A tryptophan on a loop offered its broad aromatic face at one side of this site, near a short helix rich in arginine. The target was a bacterial nucleic acid binding OB-fold protein of the tRNA/helicase type, or possibly one domain of it, and the binder was a nanobody. All structures and binding effects described here were computed rather than measured.

Target sequence: MRSYSRWLLAAVLWVLASVAWAHHGWSAYDNQNELTLTGTVVSAVFEWPHAEVVIDTGEKQWRVVLAPPSRTRARGLLPEWVTEGATVTVVGYPHRVDEVELRAERIIVGDEAIELR

Starting nanobody, numbered sequentially along the chain: EVQLVESGGGLVQPGGSLRLSCAASGFTISGYDMAWFRQAPGKEREFVAESFDSVNTDYGASVVGRFTMSRDDSKNTVYLQMNSLRAEDTAVYYCAARDKDSFDDDFEYWGQGTLVTVSS

Initially, the nanobody's framework residues Phe37 and Phe47 lay against that tryptophan, target Trp48, and Glu50 of CDR2 hydrogen-bonded to it. Binder Phe52 covered the target helix, Asp33 of CDR1 formed a salt bridge with target Arg71, and CDR3 reached toward target Trp26 and Arg117. Each round was compared with the parent, the best design up to that point.

Round 1 changed Asp58 to Trp in CDR2 and Asp105 to Glu in CDR3, and the modelled interaction got much weaker. The two aspartates had formed salt bridges with target Arg73 and Arg103, respectively. The variant could not be placed reliably on the target, and neither mutation could be blamed alone.

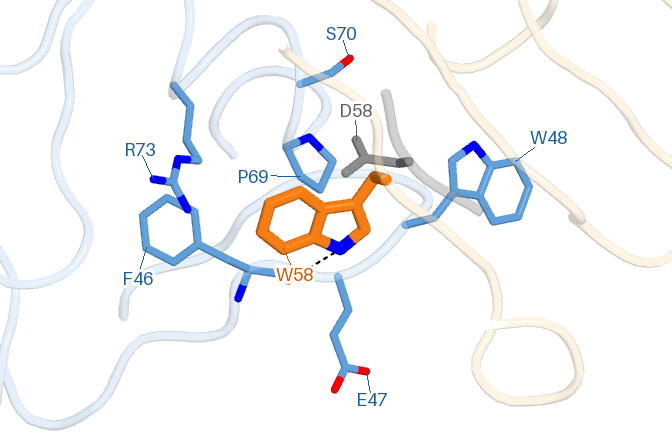
Asp58 to Trp near target Trp48, Pro69, Ser70 and Arg73, with the old side chain gray, the new one orange and the target blue. Dashes in these pictures mark polar contacts in a single prediction; some don't hold up in repeat predictions, and the text doesn't count them.

In round 2, Asn56 to Ala and Thr57 to Pro in CDR2, with Arg98 to Lys in CDR3, were predicted to weaken binding. Position 56 traded packing on target Ser70 and Ala74 for a backbone hydrogen bond to Arg73. Binder Asp101 also lost its salt bridge to target Arg75, a possible cost.

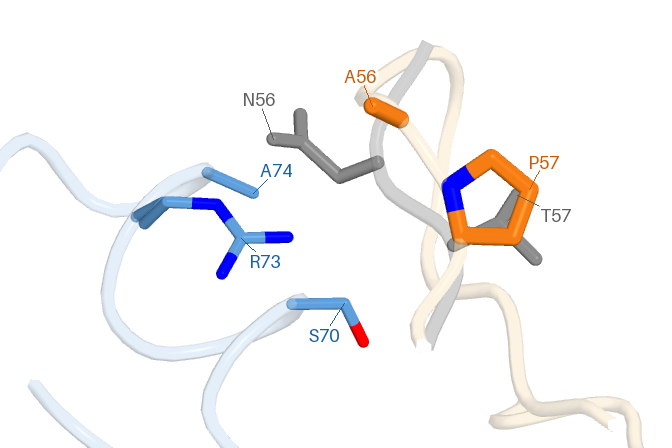
Asn56 to Ala and Thr57 to Pro beside target Ser70, Arg73 and Ala74.

Round 3 tried Asp58 to Leu alone, and the modelled interaction weakened. Leucine packed against target Trp48 and Pro69 but could not reproduce the aspartate's bonds to Arg73 and the Ser70 backbone. Added hydrophobic contact apparently did not compensate for losing a polar group.

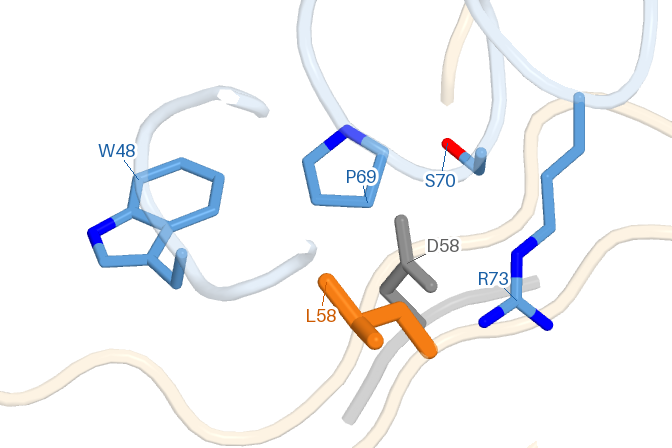
Asp58 to Leu among target Trp48, Pro69, Ser70 and Arg73.

Thr57 to Pro by itself, in round 4, was predicted to strengthen binding, and this variant became the parent. Both residues only grazed target Ser70, so any effect was probably indirect, perhaps through loop shape. Binder Lys100 gained packing on target Arg71 and Arg117, while Asn56 loosened from the helix.

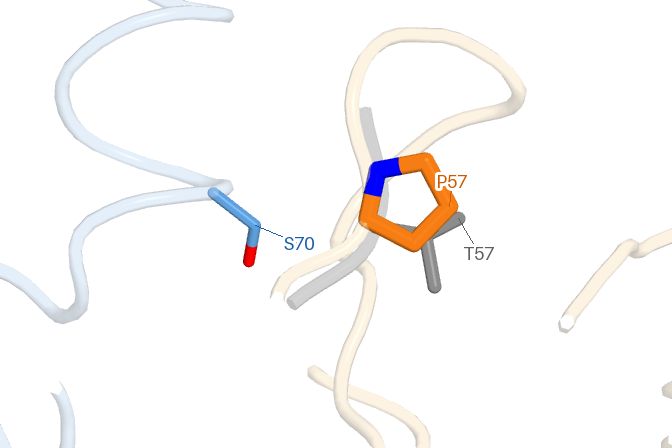
Thr57 to Pro beside target Ser70.

With Arg98 to Thr in round 5, the modelled interaction became much weaker. The arginine had sat near target Arg71, so removing it should have eased repulsion. Yet threonine made no lasting contact, and binder Lys100 stopped packing on Arg71, suggesting that Arg98 helped arrange CDR3.

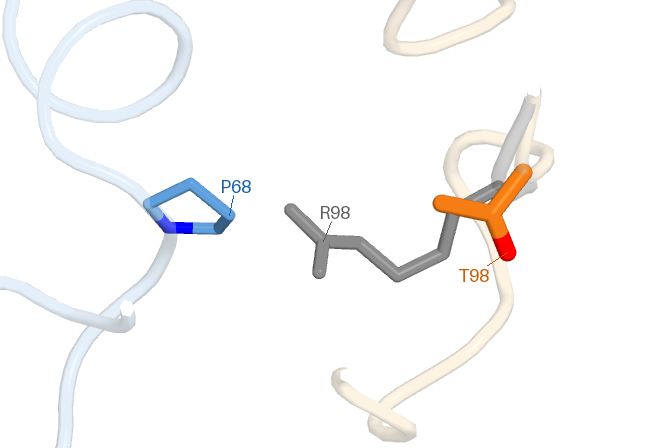
Arg98 to Thr near target Pro68.

Round 6 paired Ser51 to Asp with Asp53 to Leu in CDR2 and was predicted to weaken binding greatly. The original residues had only brushed target Ser70 and Ala74, and the replacements added nothing there. Binder Lys100 again lost its packing, but the contacts did not explain so large a drop.

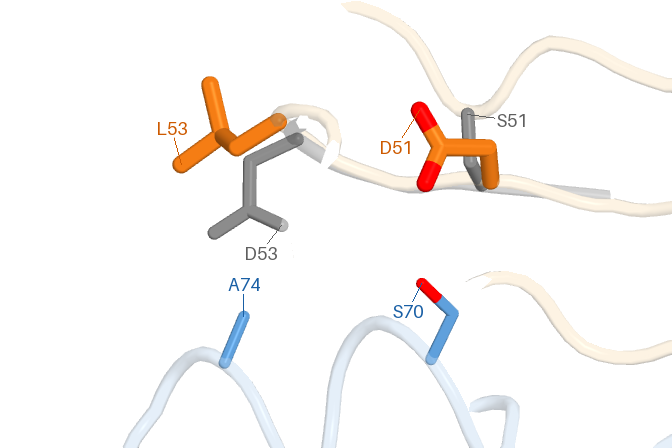
Ser51 to Asp and Asp53 to Leu near target Ser70 and Ala74.

Asp53 to Met and Arg98 to Trp, in round 7, left the modelled interaction far weaker. The tryptophan reached target Trp48 and Pro68, while methionine found no stable partner. Despite the new packing, binder Glu50 lost its hydrogen bond to Trp48, and Lys100 no longer lay against target Arg71.

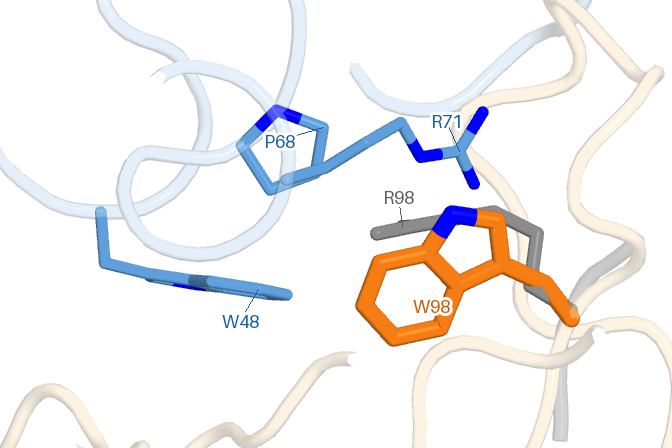
Arg98 to Trp near target Trp48, Pro68 and Arg71.

Round 8 tested Arg98 to Ile, which was predicted to weaken binding sharply. Isoleucine scarcely reached target Arg71, and binder Lys100 lost its packing on Arg71 and Arg117. This second single substitution supported a structural role for Arg98.

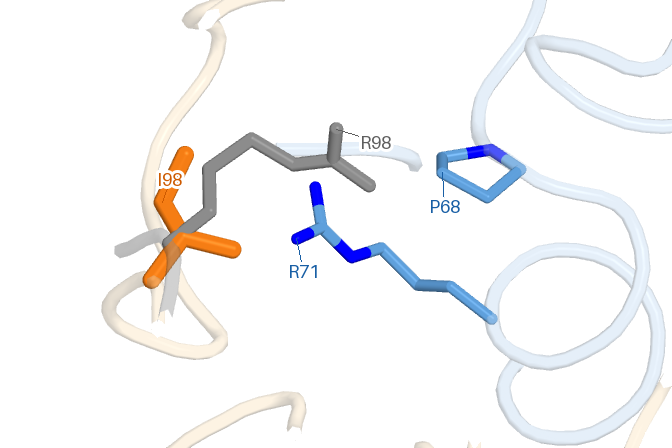
Arg98 to Ile near target Pro68 and Arg71.

In round 9, Arg98 to Gly and Phe103 to His, both in CDR3, made the modelled interaction much weaker. The phenylalanine had packed against target Asn31, Tyr93 and Arg117, whereas histidine met only His24 and glycine held no contact. The nanobody shifted, and its Asp105 lost the salt bridge to target Arg103.

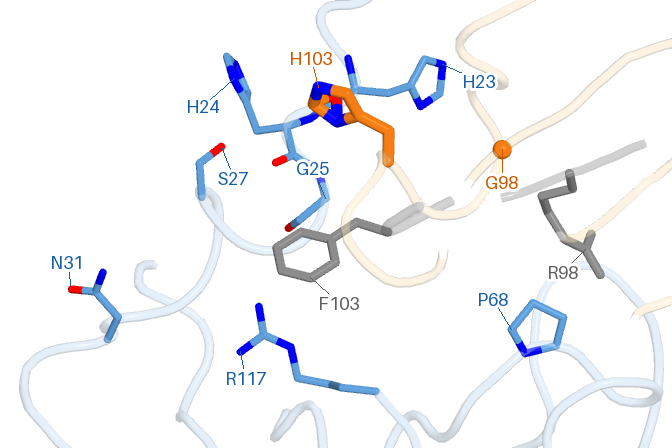
Arg98 to Gly and Phe103 to His near target His24, Asn31, Pro68 and Arg117.

Round 10 introduced Asp58 to Ser, and predicted binding stayed about the same, so the parent was kept. By then the aspartate only packed on target Pro69, which serine touched lightly. In this parent, the negative charge seemed dispensable when a small polar group remained.

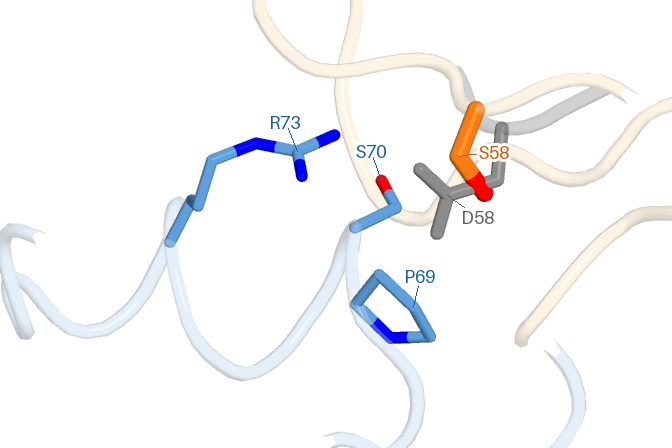
Asp58 to Ser beside target Pro69, Ser70 and Arg73.

Round 11 combined Phe52 to Tyr, Asp58 to Trp and Lys100 to Tyr, and the modelled interaction got far weaker. Phe52 and Lys100 had both packed on target Arg71, and Asp58 on Pro69. No dependable pose emerged, possibly because the added bulk crowded the helix.

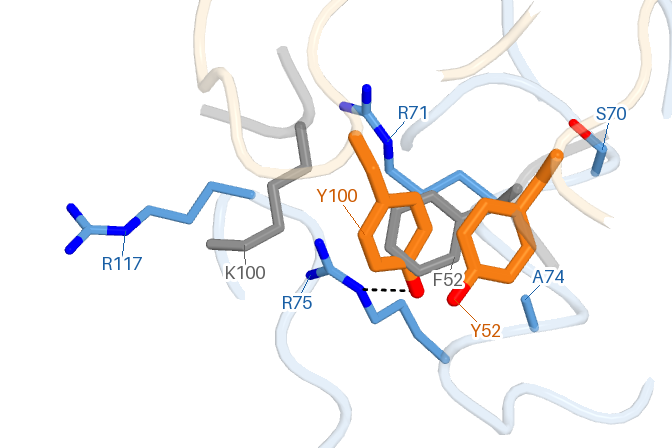
Phe52 to Tyr and Lys100 to Tyr near target Ser70, Arg71, Arg75 and Arg117.

Asn56 to His and Phe103 to Met, in round 12, were predicted to strengthen binding, and both were carried forward. Histidine packed on target Arg73 and Ala74, where asparagine had barely met the helix. Methionine left the phenylalanine's partners to lie against target Trp26, with a hydrogen bond between their backbones. Either mutation could have supplied the gain.

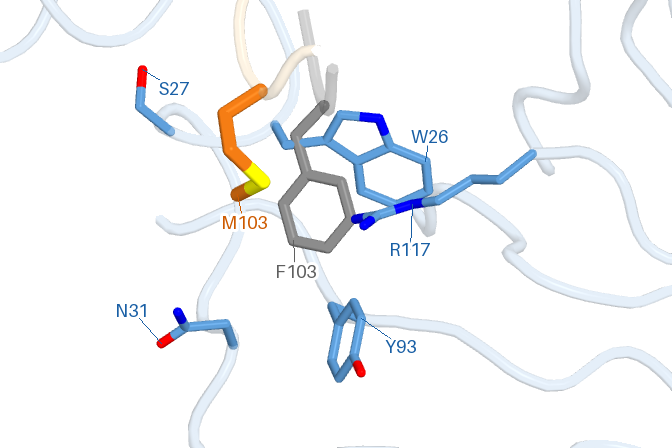
Phe103 to Met among target Trp26, Asn31, Tyr93 and Arg117.

In round 13, Asp33 to Ser and Asp101 to Thr were predicted to weaken binding substantially. Serine gave up the salt bridge to target Arg71, and the pose moved. Since position 101 made only glancing contacts before and after, the lost bridge was the likelier cause.

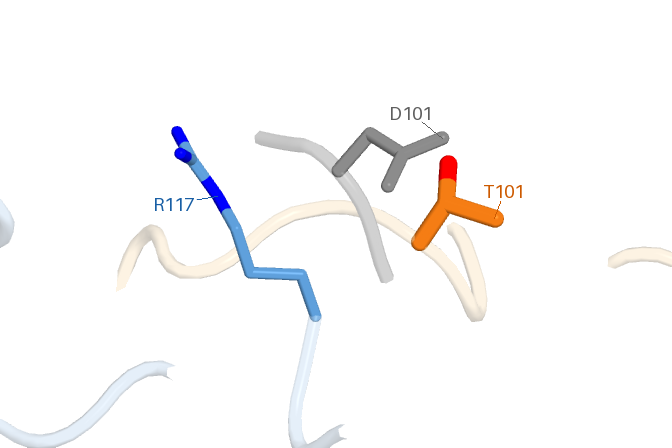
Asp101 to Thr near target Arg117.

Round 14 brought Pro57 to Asn, Met103 to Asp and Asp104 to Ser, and the modelled interaction got stronger, giving a new parent. Binder Asp103 kept the packing and backbone bond with target Trp26 and added a salt bridge to Arg117. Asn57 gained a backbone hydrogen bond to target Arg73, while position 104 remained peripheral. The charge pairing plausibly helped, though it was not tested alone.

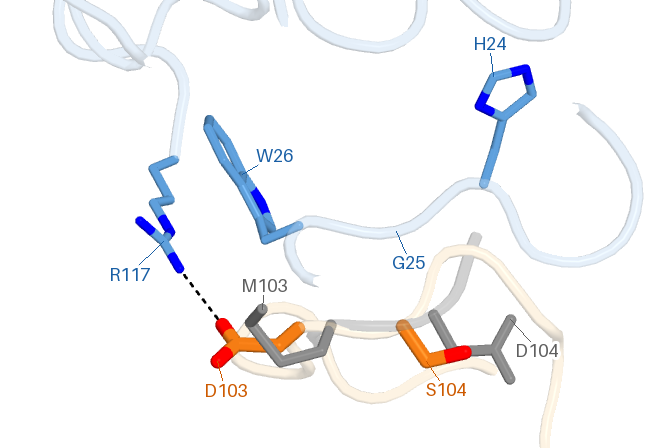
Met103 to Asp and Asp104 to Ser near target His24, Gly25, Trp26 and Arg117.

Asp58 to Ala, in round 15, was predicted to weaken binding severely, leaving no reliable pose. The aspartate's packing on target Pro69 hardly accounted for this. Serine had been tolerated in an earlier parent and leucine had not, so polarity may have mattered more than size.

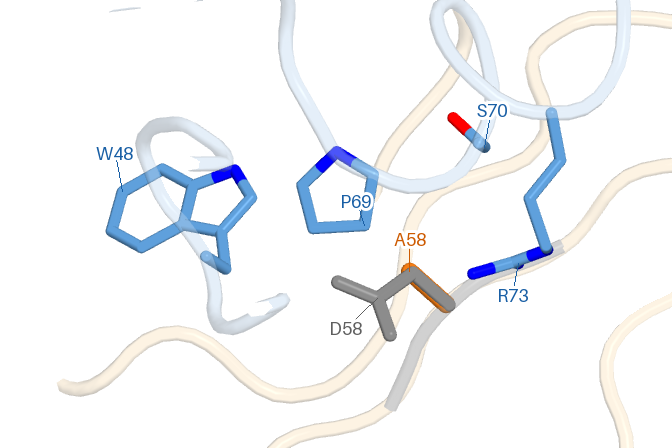
Asp58 to Ala, laid onto the parent's pose, near target Trp48, Pro69, Ser70 and Arg73.

Round 16 changed Asp103 to Arg and Ser104 to Gln, and the modelled interaction became far weaker. The new arginine still packed on target Trp26 and paired with Glu105, but it put a positive charge beside Arg117, where the aspartate had formed a salt bridge. Glutamine remained peripheral, making the charge reversal the more probable cause.

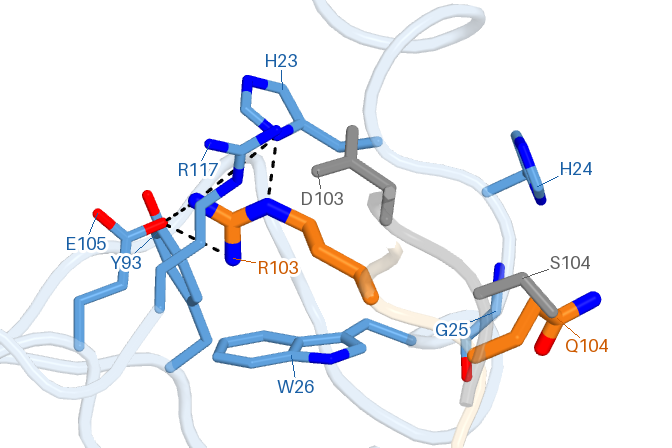
Asp103 to Arg and Ser104 to Gln near target Trp26, Glu105 and Arg117.

The best design came from round 14, with a confidently modelled interface and much stronger predicted binding than the start. It carried Asn56 to His, Thr57 to Asn, Phe103 to Asp and Asp104 to Ser.

Final nanobody: EVQLVESGGGLVQPGGSLRLSCAASGFTISGYDMAWFRQAPGKEREFVAESFDSVHNDYGASVVGRFTMSRDDSKNTVYLQMNSLRAEDTAVYYCAARDKDSDSDDFEYWGQGTLVTVSS

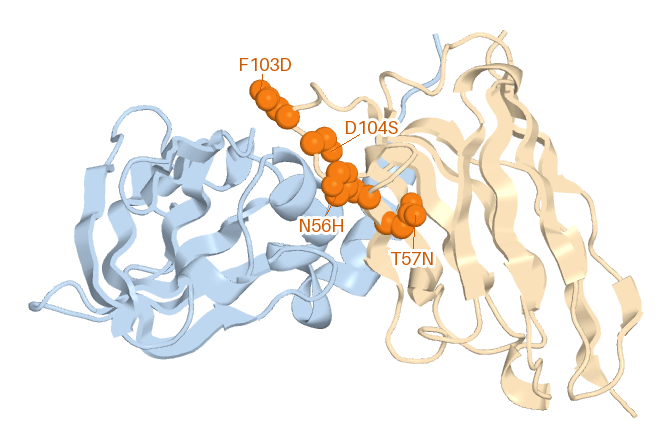
The final complex, with the target pale blue, the binder pale orange and side chains that differ from the start as orange spheres.

The predictions favored a binder that met this target's arginines with well-placed carboxylates: binder Asp33 for target Arg71, Asp103 for Arg117, and Asp105 for Arg103. Rings supplied much of the packing, with binder Phe37 and Phe47 on target Trp48, and Phe52 and His56 on the helix. Backbone hydrogen bonds tied binder positions 57, 100 and 103 to target Arg73, Arg71 and Trp26, respectively.

The models also favored a small polar residue at binder position 58 and keeping Arg98, whose every replacement, alone or in combination, fared worse. The changes to avoid were nonpolar or bulky side chains at 58 and, less certainly, removing the acid at 33 or placing a positive charge at 103.